The starting design was an antibody Fv set against a heavy metal-associated domain-containing protein from Comamonadaceae.

Target sequence: MKSVILKVEGMSCNGCAERIRAGVVAQPGVQNANVSFDQGQARVLYDQQATDESRLVDAVEKLGFRVVSRTAL

Starting design: VH: QVQLVQSGAEVKKPGSSVKVSCKASGGSFRDSIISWVRQAPGQGLEWMGGIFPGLDMANYAQKFQGRVTITADESTSTAYMELSSLRSEDTAVYYCARWVFTPGIKALLYWGRGTLVTVSS VL: DIQMTQSPSTLSASVGDRVTITCRASEGIINYLAWYQQKPGKAPKLLIYKATNLQSGVPSRFSGSRSGTEFTLTISSLQPDDFATYYCQQFLYQPYTFGGGTKVEIK

Predicted complex (target, then binder):
């Protein structure tokens, strides 16, 4: 299991945070996701054998948001 | 060495809430994934959700979203599952179980004995 | 949600029989599947993880296999201790759904 923090631009309300969370947890191998509107961040716990950071970034960006940085933990 | 000890059986009235505890010993609690699984009498197993205590990250099956809250207390190595707005169909045995993802066991390896929750008027 | 269709729901067998239980996933789940045994009044016990791996302490008469989205638990020679209910569970997509169970009964 690995964890990543994605810094996300384009969240205009709490509804955006839920859309991001739902899209991320729908990805294969995602264990947990926590999306903060106030901090503009998505924290994701995932199985690196099933997915990776690039695929998680793609999932967020396909929803119309921009990932501006990521921090692996 | 890993042990999950659950709180005792409960009898509840419809519309009330129940909070079941699961105390973990052995292994690292904050680096565990504690899952909750229920089983109605004579029925199959149903995954409700889980928590990663190290990041305080909980997730839920859609069926239970809005009625279930899963929490953890690192100081006591205890996970909790609270189910609100109880109905008679919530009568079940509630298990906690530990998901072991290292060394590559992707399964619920360690189980509590279960907690019977009976919902009747 | 991934649906896990488990069959048969009930199976009658004799000691010594070869028993086969099937789970079919509604979508691809790779090898992210576990098999459990449950006896009345007890918590489930892990038998197989990652579709084919035998858990420590589980008798070698148990085996798991995968063909695409179809997963099979086989008991090569049924023993008296094996009369129980068996469940599969997938671990790739949340919610981590179980199959409906297979009760193995004495004939």
């Amino acid at each position: 299991m690995k964890s990543v923090i994605l810094k996300v631009e384009g969240m205009s309300c709490n509804g955006c945070a839920e859309r991001i969370r739902a899209g991320v947890v729908a990805q294969p191998g995602v264990q947990n996701a926590n999306v903060s509107f106030d901090q503009g961040q998505a924290r994701v716990l995932y199985d690196q054998q099933a997915t990776d950071e690039s695929r998680l970034v793609d999932a967020v960006e396909k929803l119309g948001f921009r990932v501006v940085s990521r921090t692996a933990l | 060495q890993v042990q999950l000890v659950q709180s005792g059986a409960e009898v509840k009235k419809p519309g009330s809430s129940v909070k079941v505890s699961c105390k973990a010993s052995g292994g690292s609690f904050r680096d565990s994934i504690i899952s909750w699984v229920r089983q109605a009498p004579g029925q199959g197993l149903e995954w409700m959700g889980g928590i990663f205590p190290g990041l305080d990250m909980a997730n839920y099956a859609q069926k239970f979203q809005g009625r279930v809250t899963i929490t953890a207390d690192e100081s006591t190595s205890t996970a909790y599952m609270e189910l609100s707005s109880l109905r008679s169909e919530d009568t079940a045995v509630y298990y906690c179980a530990r998901w072991v993802f290292t060394p590559g066991i992707k399964a619920l390896l360690y189980w509590g004995r279960g907690t019977l929750v009976t919902v009747s008027s | 949600d991934i649906q896990m269709t488990q069959s048969p729901s009930t199976l009658s067998a004799s000691v010594g029989d070869r028993v086969t239980i099937t789970c079919r996933a509604s979508e691809g789940i790779i090898n992210y599947l576990a098999w459990y045994q449950q006896k009345p009044g007890k918590a489930p016990k892990l038998l197989i993880y990652k579709a084919t791996n035998l858990q420590s302490g589980v008798p070698s008469r148990f085996s798991g296999s995968r063909s695409g989205t179809e997963f099979t638990l086989t008991i090569s020679s049924l023993q008296p201790d094996d009369f129980a209910t068996y469940y599969c569970q997938q671990f790739l997509y949340q919610p981590y759904t179980f199959g409906g169970g297979t009760k193995v009964e004495i004939k």

The structures and binding outcomes described here all came from computational prediction, and none was measured. Each chain is numbered sequentially, with H: and L: marking the antibody's heavy and light chains; unprefixed residues belong to the target.

CDR-L3 lay along the target loop from Q27 to V30 and reached Q31 on the adjoining strand. CDR-H2 covered strand residues N32, A33, R43 and L45, while CDR-H3 rested on M1. Both CDR-H3 and CDR-L1 met the loop bearing D47, Q49 and A50, where H:K106 formed a salt bridge with D47. Each mutant was built on the running best and compared with it.

## Mutant 1: H:M57N and L:L92W

The pair H:M57N and L:L92W ranked lower and was discarded. H:M57 had lain against N32, A33 and R43, while L:L92 touched P28 and shared a backbone hydrogen bond with G29. The mutant could not be placed reliably on the target. Either a shorter, polar residue on the strands or a bulky ring beside the loop might have been responsible.

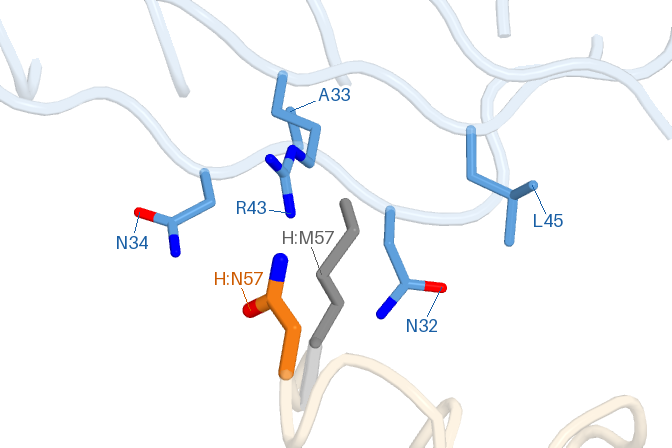
H:M57N overlaid on the earlier pose near N32, A33 and R43, with the old side chain gray, the new one orange and target residues blue. In every panel, a dashed line is a polar contact in that particular model; the text counts only contacts that most of the models share.

## Mutant 2: L:I30R

L:I30R gave a predicted gain and became the running best. The isoleucine in CDR-L1 had made no consistent contact, whereas the longer arginine hydrogen-bonded to the backbone of A50. That bond apparently outweighed both the nearby positive charge of R55 and the loss of L:Y32 packing against D47.

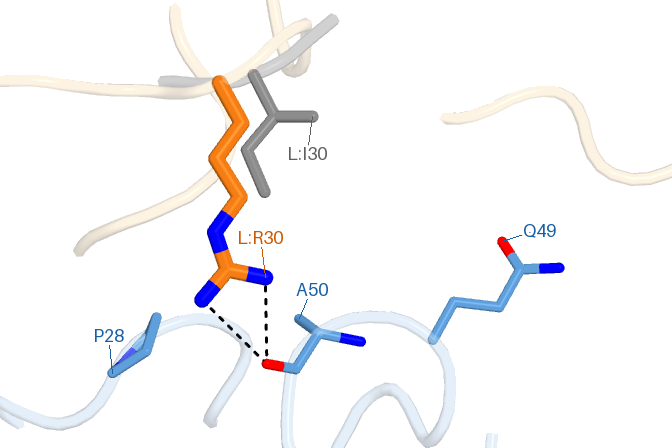
L:I30R with P28, Q49 and A50.

## Mutant 3: L:Y93W

For L:Y93W the predicted effect was strongly negative, and tyrosine stayed. Its ring in CDR-L3 had rested against Q27 and P28, but with tryptophan the binding position became uncertain. Aromatic rings often stack well on proline, so the larger indole may simply have fitted poorly.

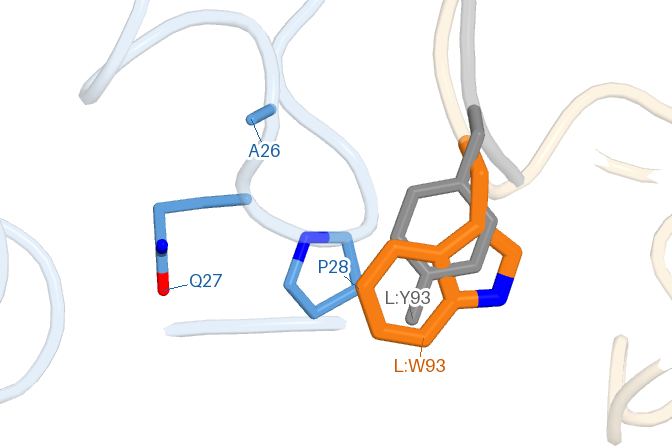
L:Y93W beside A26, Q27 and P28.

## Mutant 4: H:W99L

H:W99L ranked higher and was carried forward. In the running best, this CDR-H3 tryptophan leaned on Q31; leucine only grazed it, and H:K106 lost its hydrogen bond to Q49. These losses did not explain the improvement, although removing bulk may have let the neighbouring loops settle.

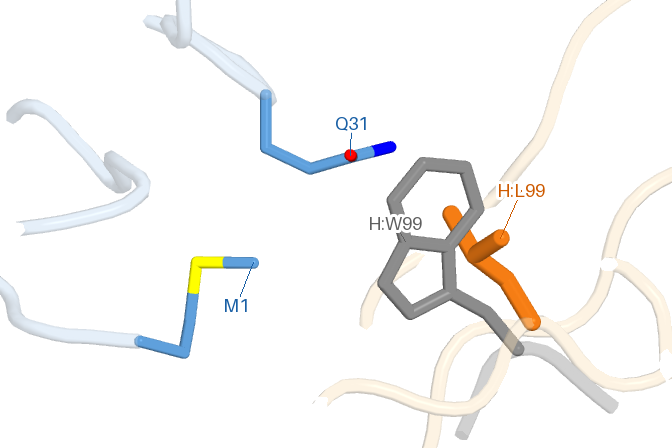
H:W99L with M1 and Q31.

## Mutant 5: H:M57V and L:Y32F

Combining H:M57V with L:Y32F produced a predicted loss, so neither was kept. The methionine by then spanned N32, A33, N34, R43 and L45, while the short valine reached only N32, through packing and a backbone hydrogen bond. Phenylalanine sat against Q49 and A50 but lacked the hydroxyl with which L:Y32 had bonded to D47. Either deficit could have mattered.

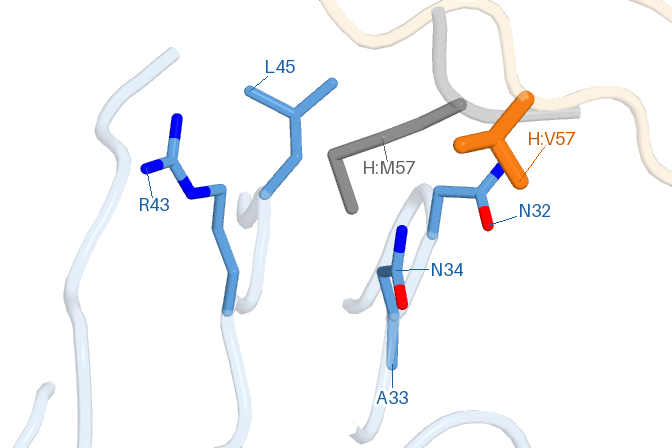
H:M57V with N32, A33, N34, R43 and L45.

## Mutant 6: L:Y93L

L:Y93L was expected to reduce affinity sharply and was dropped. The tyrosine's fit against Q27 and P28 gave way to an unreliable model of the complex. Leucine is hydrophobic but has no flat face, which suggested that shape mattered here.

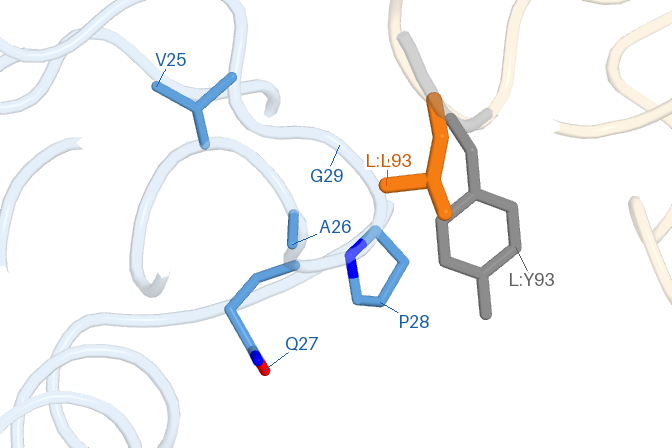
L:Y93L superimposed on the earlier pose, beside target residues V25 to G29.

## Mutant 7: H:N59K

With H:N59K the design ranked lower, and asparagine was retained. It had nestled against N32 from CDR-H2. Lysine gave up that contact and brought a positive charge close to R21, where repulsion probably added to the cost.

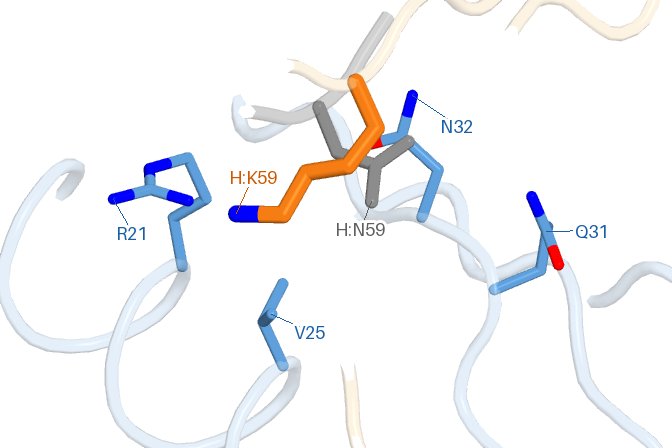
H:N59K with R21, V25, Q31 and N32.

## Mutant 8: L:Y93Q

A large predicted loss followed L:Y93Q, which was rejected. No dependable pose emerged once the ring on Q27 and P28 was gone. A flexible, polar amide was presumably a poor substitute against the nonpolar face of proline.

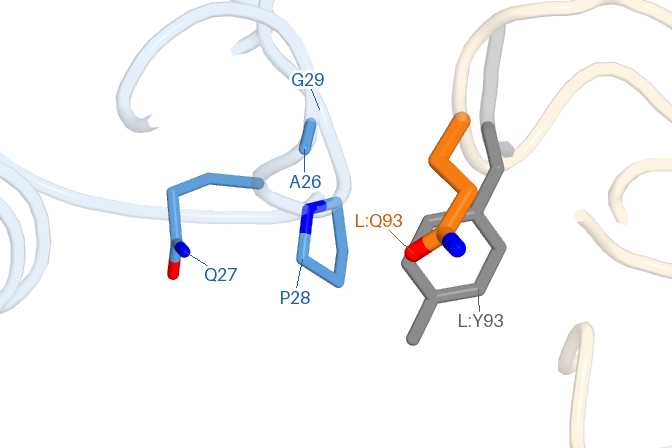
L:Y93Q beside A26, Q27, P28 and G29.

## Mutant 9: H:A58G

H:A58G left the ranking essentially unchanged and was not adopted. Alanine and glycine both hydrogen-bonded to N32 through their backbone, so the methyl group seemed dispensable.

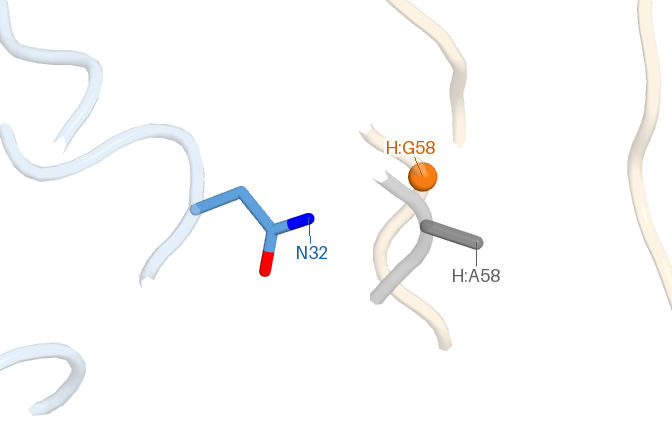
H:A58G next to N32.

## Mutant 10: L:L92S

L:L92S ranked far lower and was set aside. Leucine had combined packing on P28 with a backbone bond to G29, and the serine mutant could not be docked with any certainty. Serine could in principle make the same backbone bond, so the leucine side chain probably helped hold this segment in place.

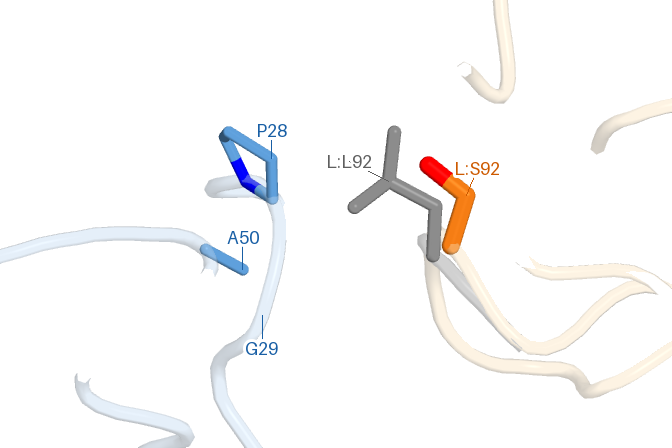
L:L92S laid over the earlier pose, with P28, G29 and A50.

## Mutant 11: L:Q94T

L:Q94T was expected to enhance affinity greatly and became the running best. The CDR-L3 glutamine had hydrogen-bonded to the backbone of V30 and Q31; threonine kept only the packing against Q31. Elsewhere, however, H:I33 reached M1, H:N59 bonded to the backbone of Q31, and the backbone of H:T102 bonded to Q49. The compact side chain may have allowed the heavy chain to seat more closely.

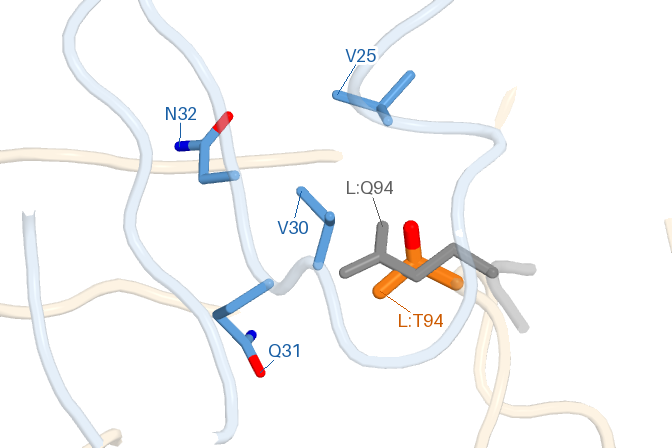
L:Q94T with V25, V30, Q31 and N32.

## Mutant 12: L:Y93F

The predicted effect of L:Y93F was neutral, and tyrosine remained. Phenylalanine preserved the contacts with Q27 and P28, implying that the six-membered ring did the work and the hydroxyl added little.

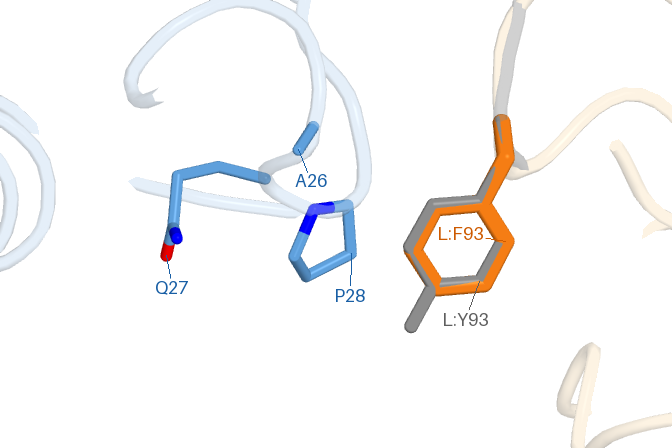
L:Y93F beside A26, Q27 and P28.

## Mutant 13: H:F101V and H:G104R

Together, H:F101V and H:G104R brought a predicted gain, and both were kept. Valine still touched M1 but lost the phenylalanine's contact with D47, against which H:K106 now packed. The arginine found no lasting partner, and the backbone bonds from H:G104 and H:T102 to Q49 disappeared. A better approach of the lysine to D47 may have helped, but neither mutation could be credited alone.

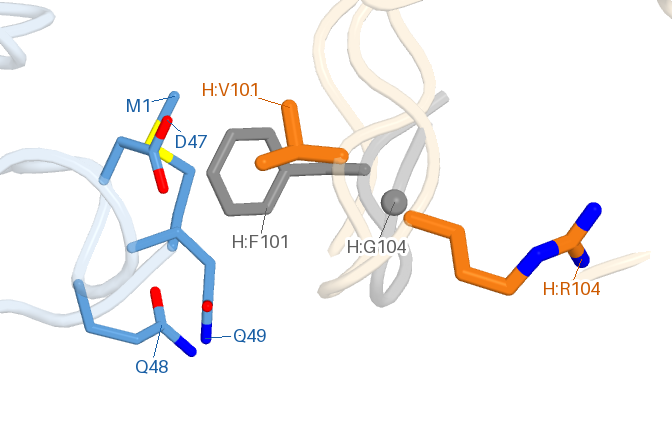
H:F101V and H:G104R with M1, D47, Q48 and Q49.

## Mutant 14: H:P103A

H:P103A ranked about level with the running best and was not taken up. Both residues merely brushed Q49, and this part of CDR-H3 apparently did not need proline's rigidity.

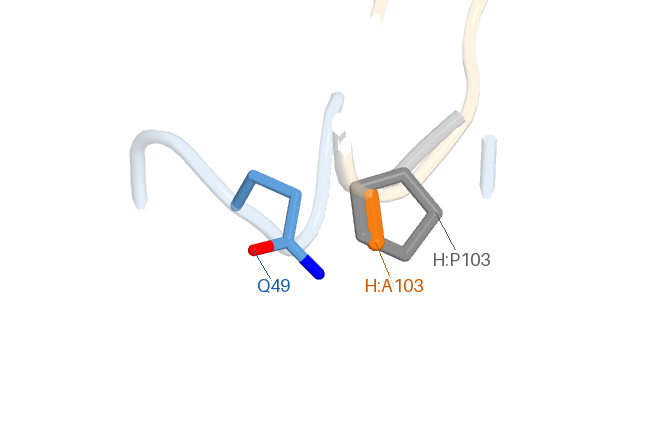
H:P103A near Q49.

## Mutant 15: H:L99H and L:Y32R

Pairing H:L99H with L:Y32R led to a large predicted loss, and both were discarded. Histidine lost the leucine's slight contact with Q31. Arginine formed a salt bridge with D47 but gave up the tyrosine's packing on A50 and its bonds to the backbone of Q49 and A50. Packing also vanished between H:L55 and R43, H:K106 and D47, and L:T94 and Q31. The arginine may have competed with H:K106, though the histidine could equally have unsettled the interface.

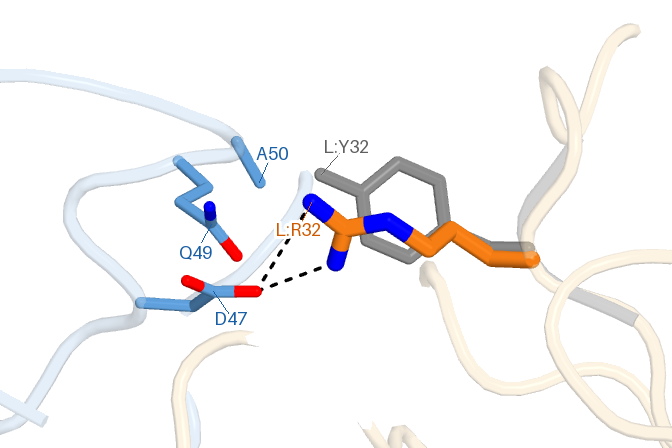
L:Y32R with D47, Q49 and A50.

## Mutant 16: H:I33L

H:I33L made no appreciable difference to the ranking, so isoleucine stayed. Both isomers touched M1 and Q31 from CDR-H1, suggesting that the site accepted either branching pattern.

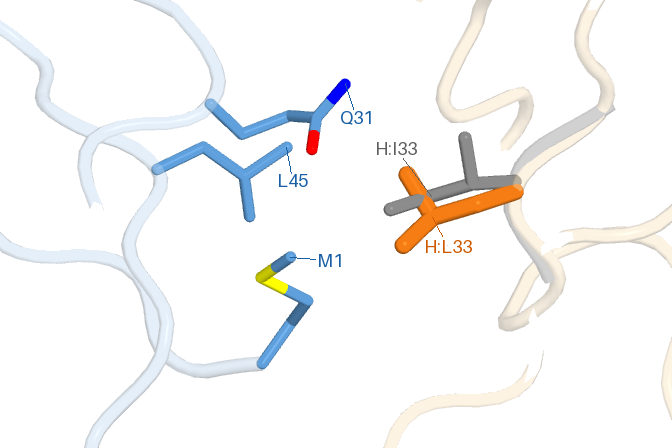
H:I33L with M1, Q31 and L45.

## Mutant 17: L:Y93Q

Tried on the current running best, L:Y93Q again ranked far lower and was rejected. The tyrosine now covered A26 as well as Q27 and P28, and without it the pose was once more undetermined. The intervening mutations had apparently not relieved the need for this ring.

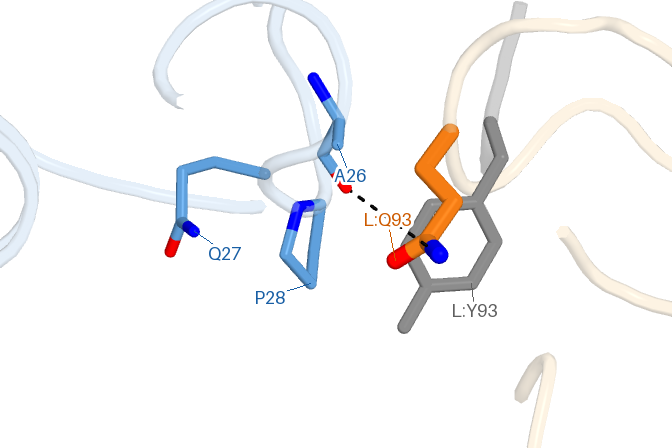
L:Y93Q with A26, Q27 and P28.

## Mutant 18: L:Y93V and L:T94Q

L:Y93V with L:T94Q had a strongly negative predicted effect, and neither was retained. Valine touched P28 but no longer A26 or Q27. The restored glutamine still packed against Q31 and bonded to its backbone, while H:N59 lost its own bond there and L:Y96 lost its packing on Q31. A regained backbone bond from H:M57 to N32 did not compensate. Earlier single mutants suggested that both changes were unfavourable, although their shares could not be separated.

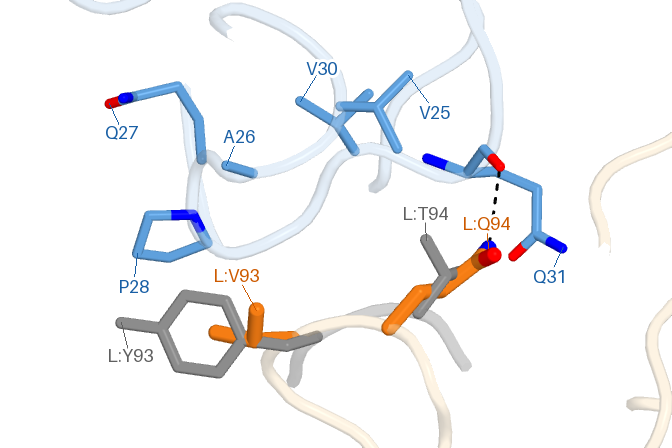
L:Y93V and L:T94Q with V25 to P28, V30 and Q31.

## The final design and the target's preferences

The best design overall was mutant 13, carrying L:I30R, H:W99L, L:Q94T, H:F101V and H:G104R. It ranked far higher than the starting design, and its interface was predicted with confidence.

Final design: VH: QVQLVQSGAEVKKPGSSVKVSCKASGGSFRDSIISWVRQAPGQGLEWMGGIFPGLDMANYAQKFQGRVTITADESTSTAYMELSSLRSEDTAVYYCARLVVTPRIKALLYWGRGTLVTVSS VL: DIQMTQSPSTLSASVGDRVTITCRASEGIRNYLAWYQQKPGKAPKLLIYKATNLQSGVPSRFSGSRSGTEFTLTISSLQPDDFATYYCQQFLYTPYTFGGGTKVEIK

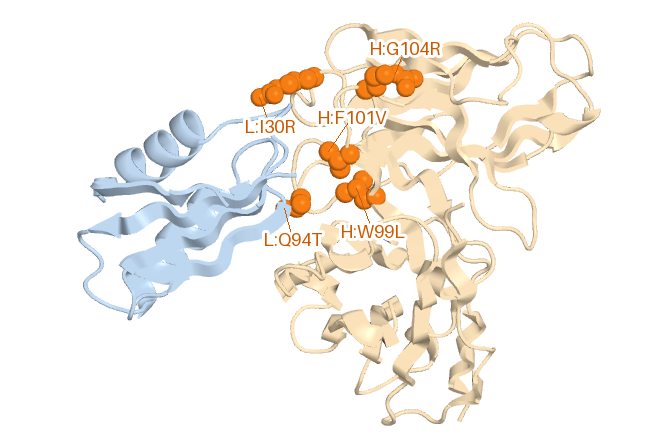
The final complex, with the target pale blue, the binder pale orange and side chains that differ from the start as orange spheres.

Against A26 to G29, the predictions favoured leucine at L:92 and a six-membered aromatic ring, tyrosine or phenylalanine, at L:93. Around Q31 they preferred a compact threonine at L:94 and leucine over tryptophan at H:99, with H:N59 and L:Y96 supplying hydrogen bonds. Hydrophobic side chains covered the strands and the N-terminus: H:M57, H:F52 and H:L55 on the former, and H:V101 with isoleucine or leucine at H:33 on M1. The D47 to A50 loop was served by the H:K106 salt bridge and by L:R30 and L:Y32, which bonded to its backbone.

The predictions disfavoured tryptophan or a non-aromatic residue at L:93, serine at L:92, and lysine at H:59, close to R21. Shortening H:M57 and replacing L:Y32 also appeared costly, but these were tested only alongside other mutations. An individual hydrogen bond or salt bridge was a poor guide to predicted affinity; side chains that left their neighbours well seated generally fared better.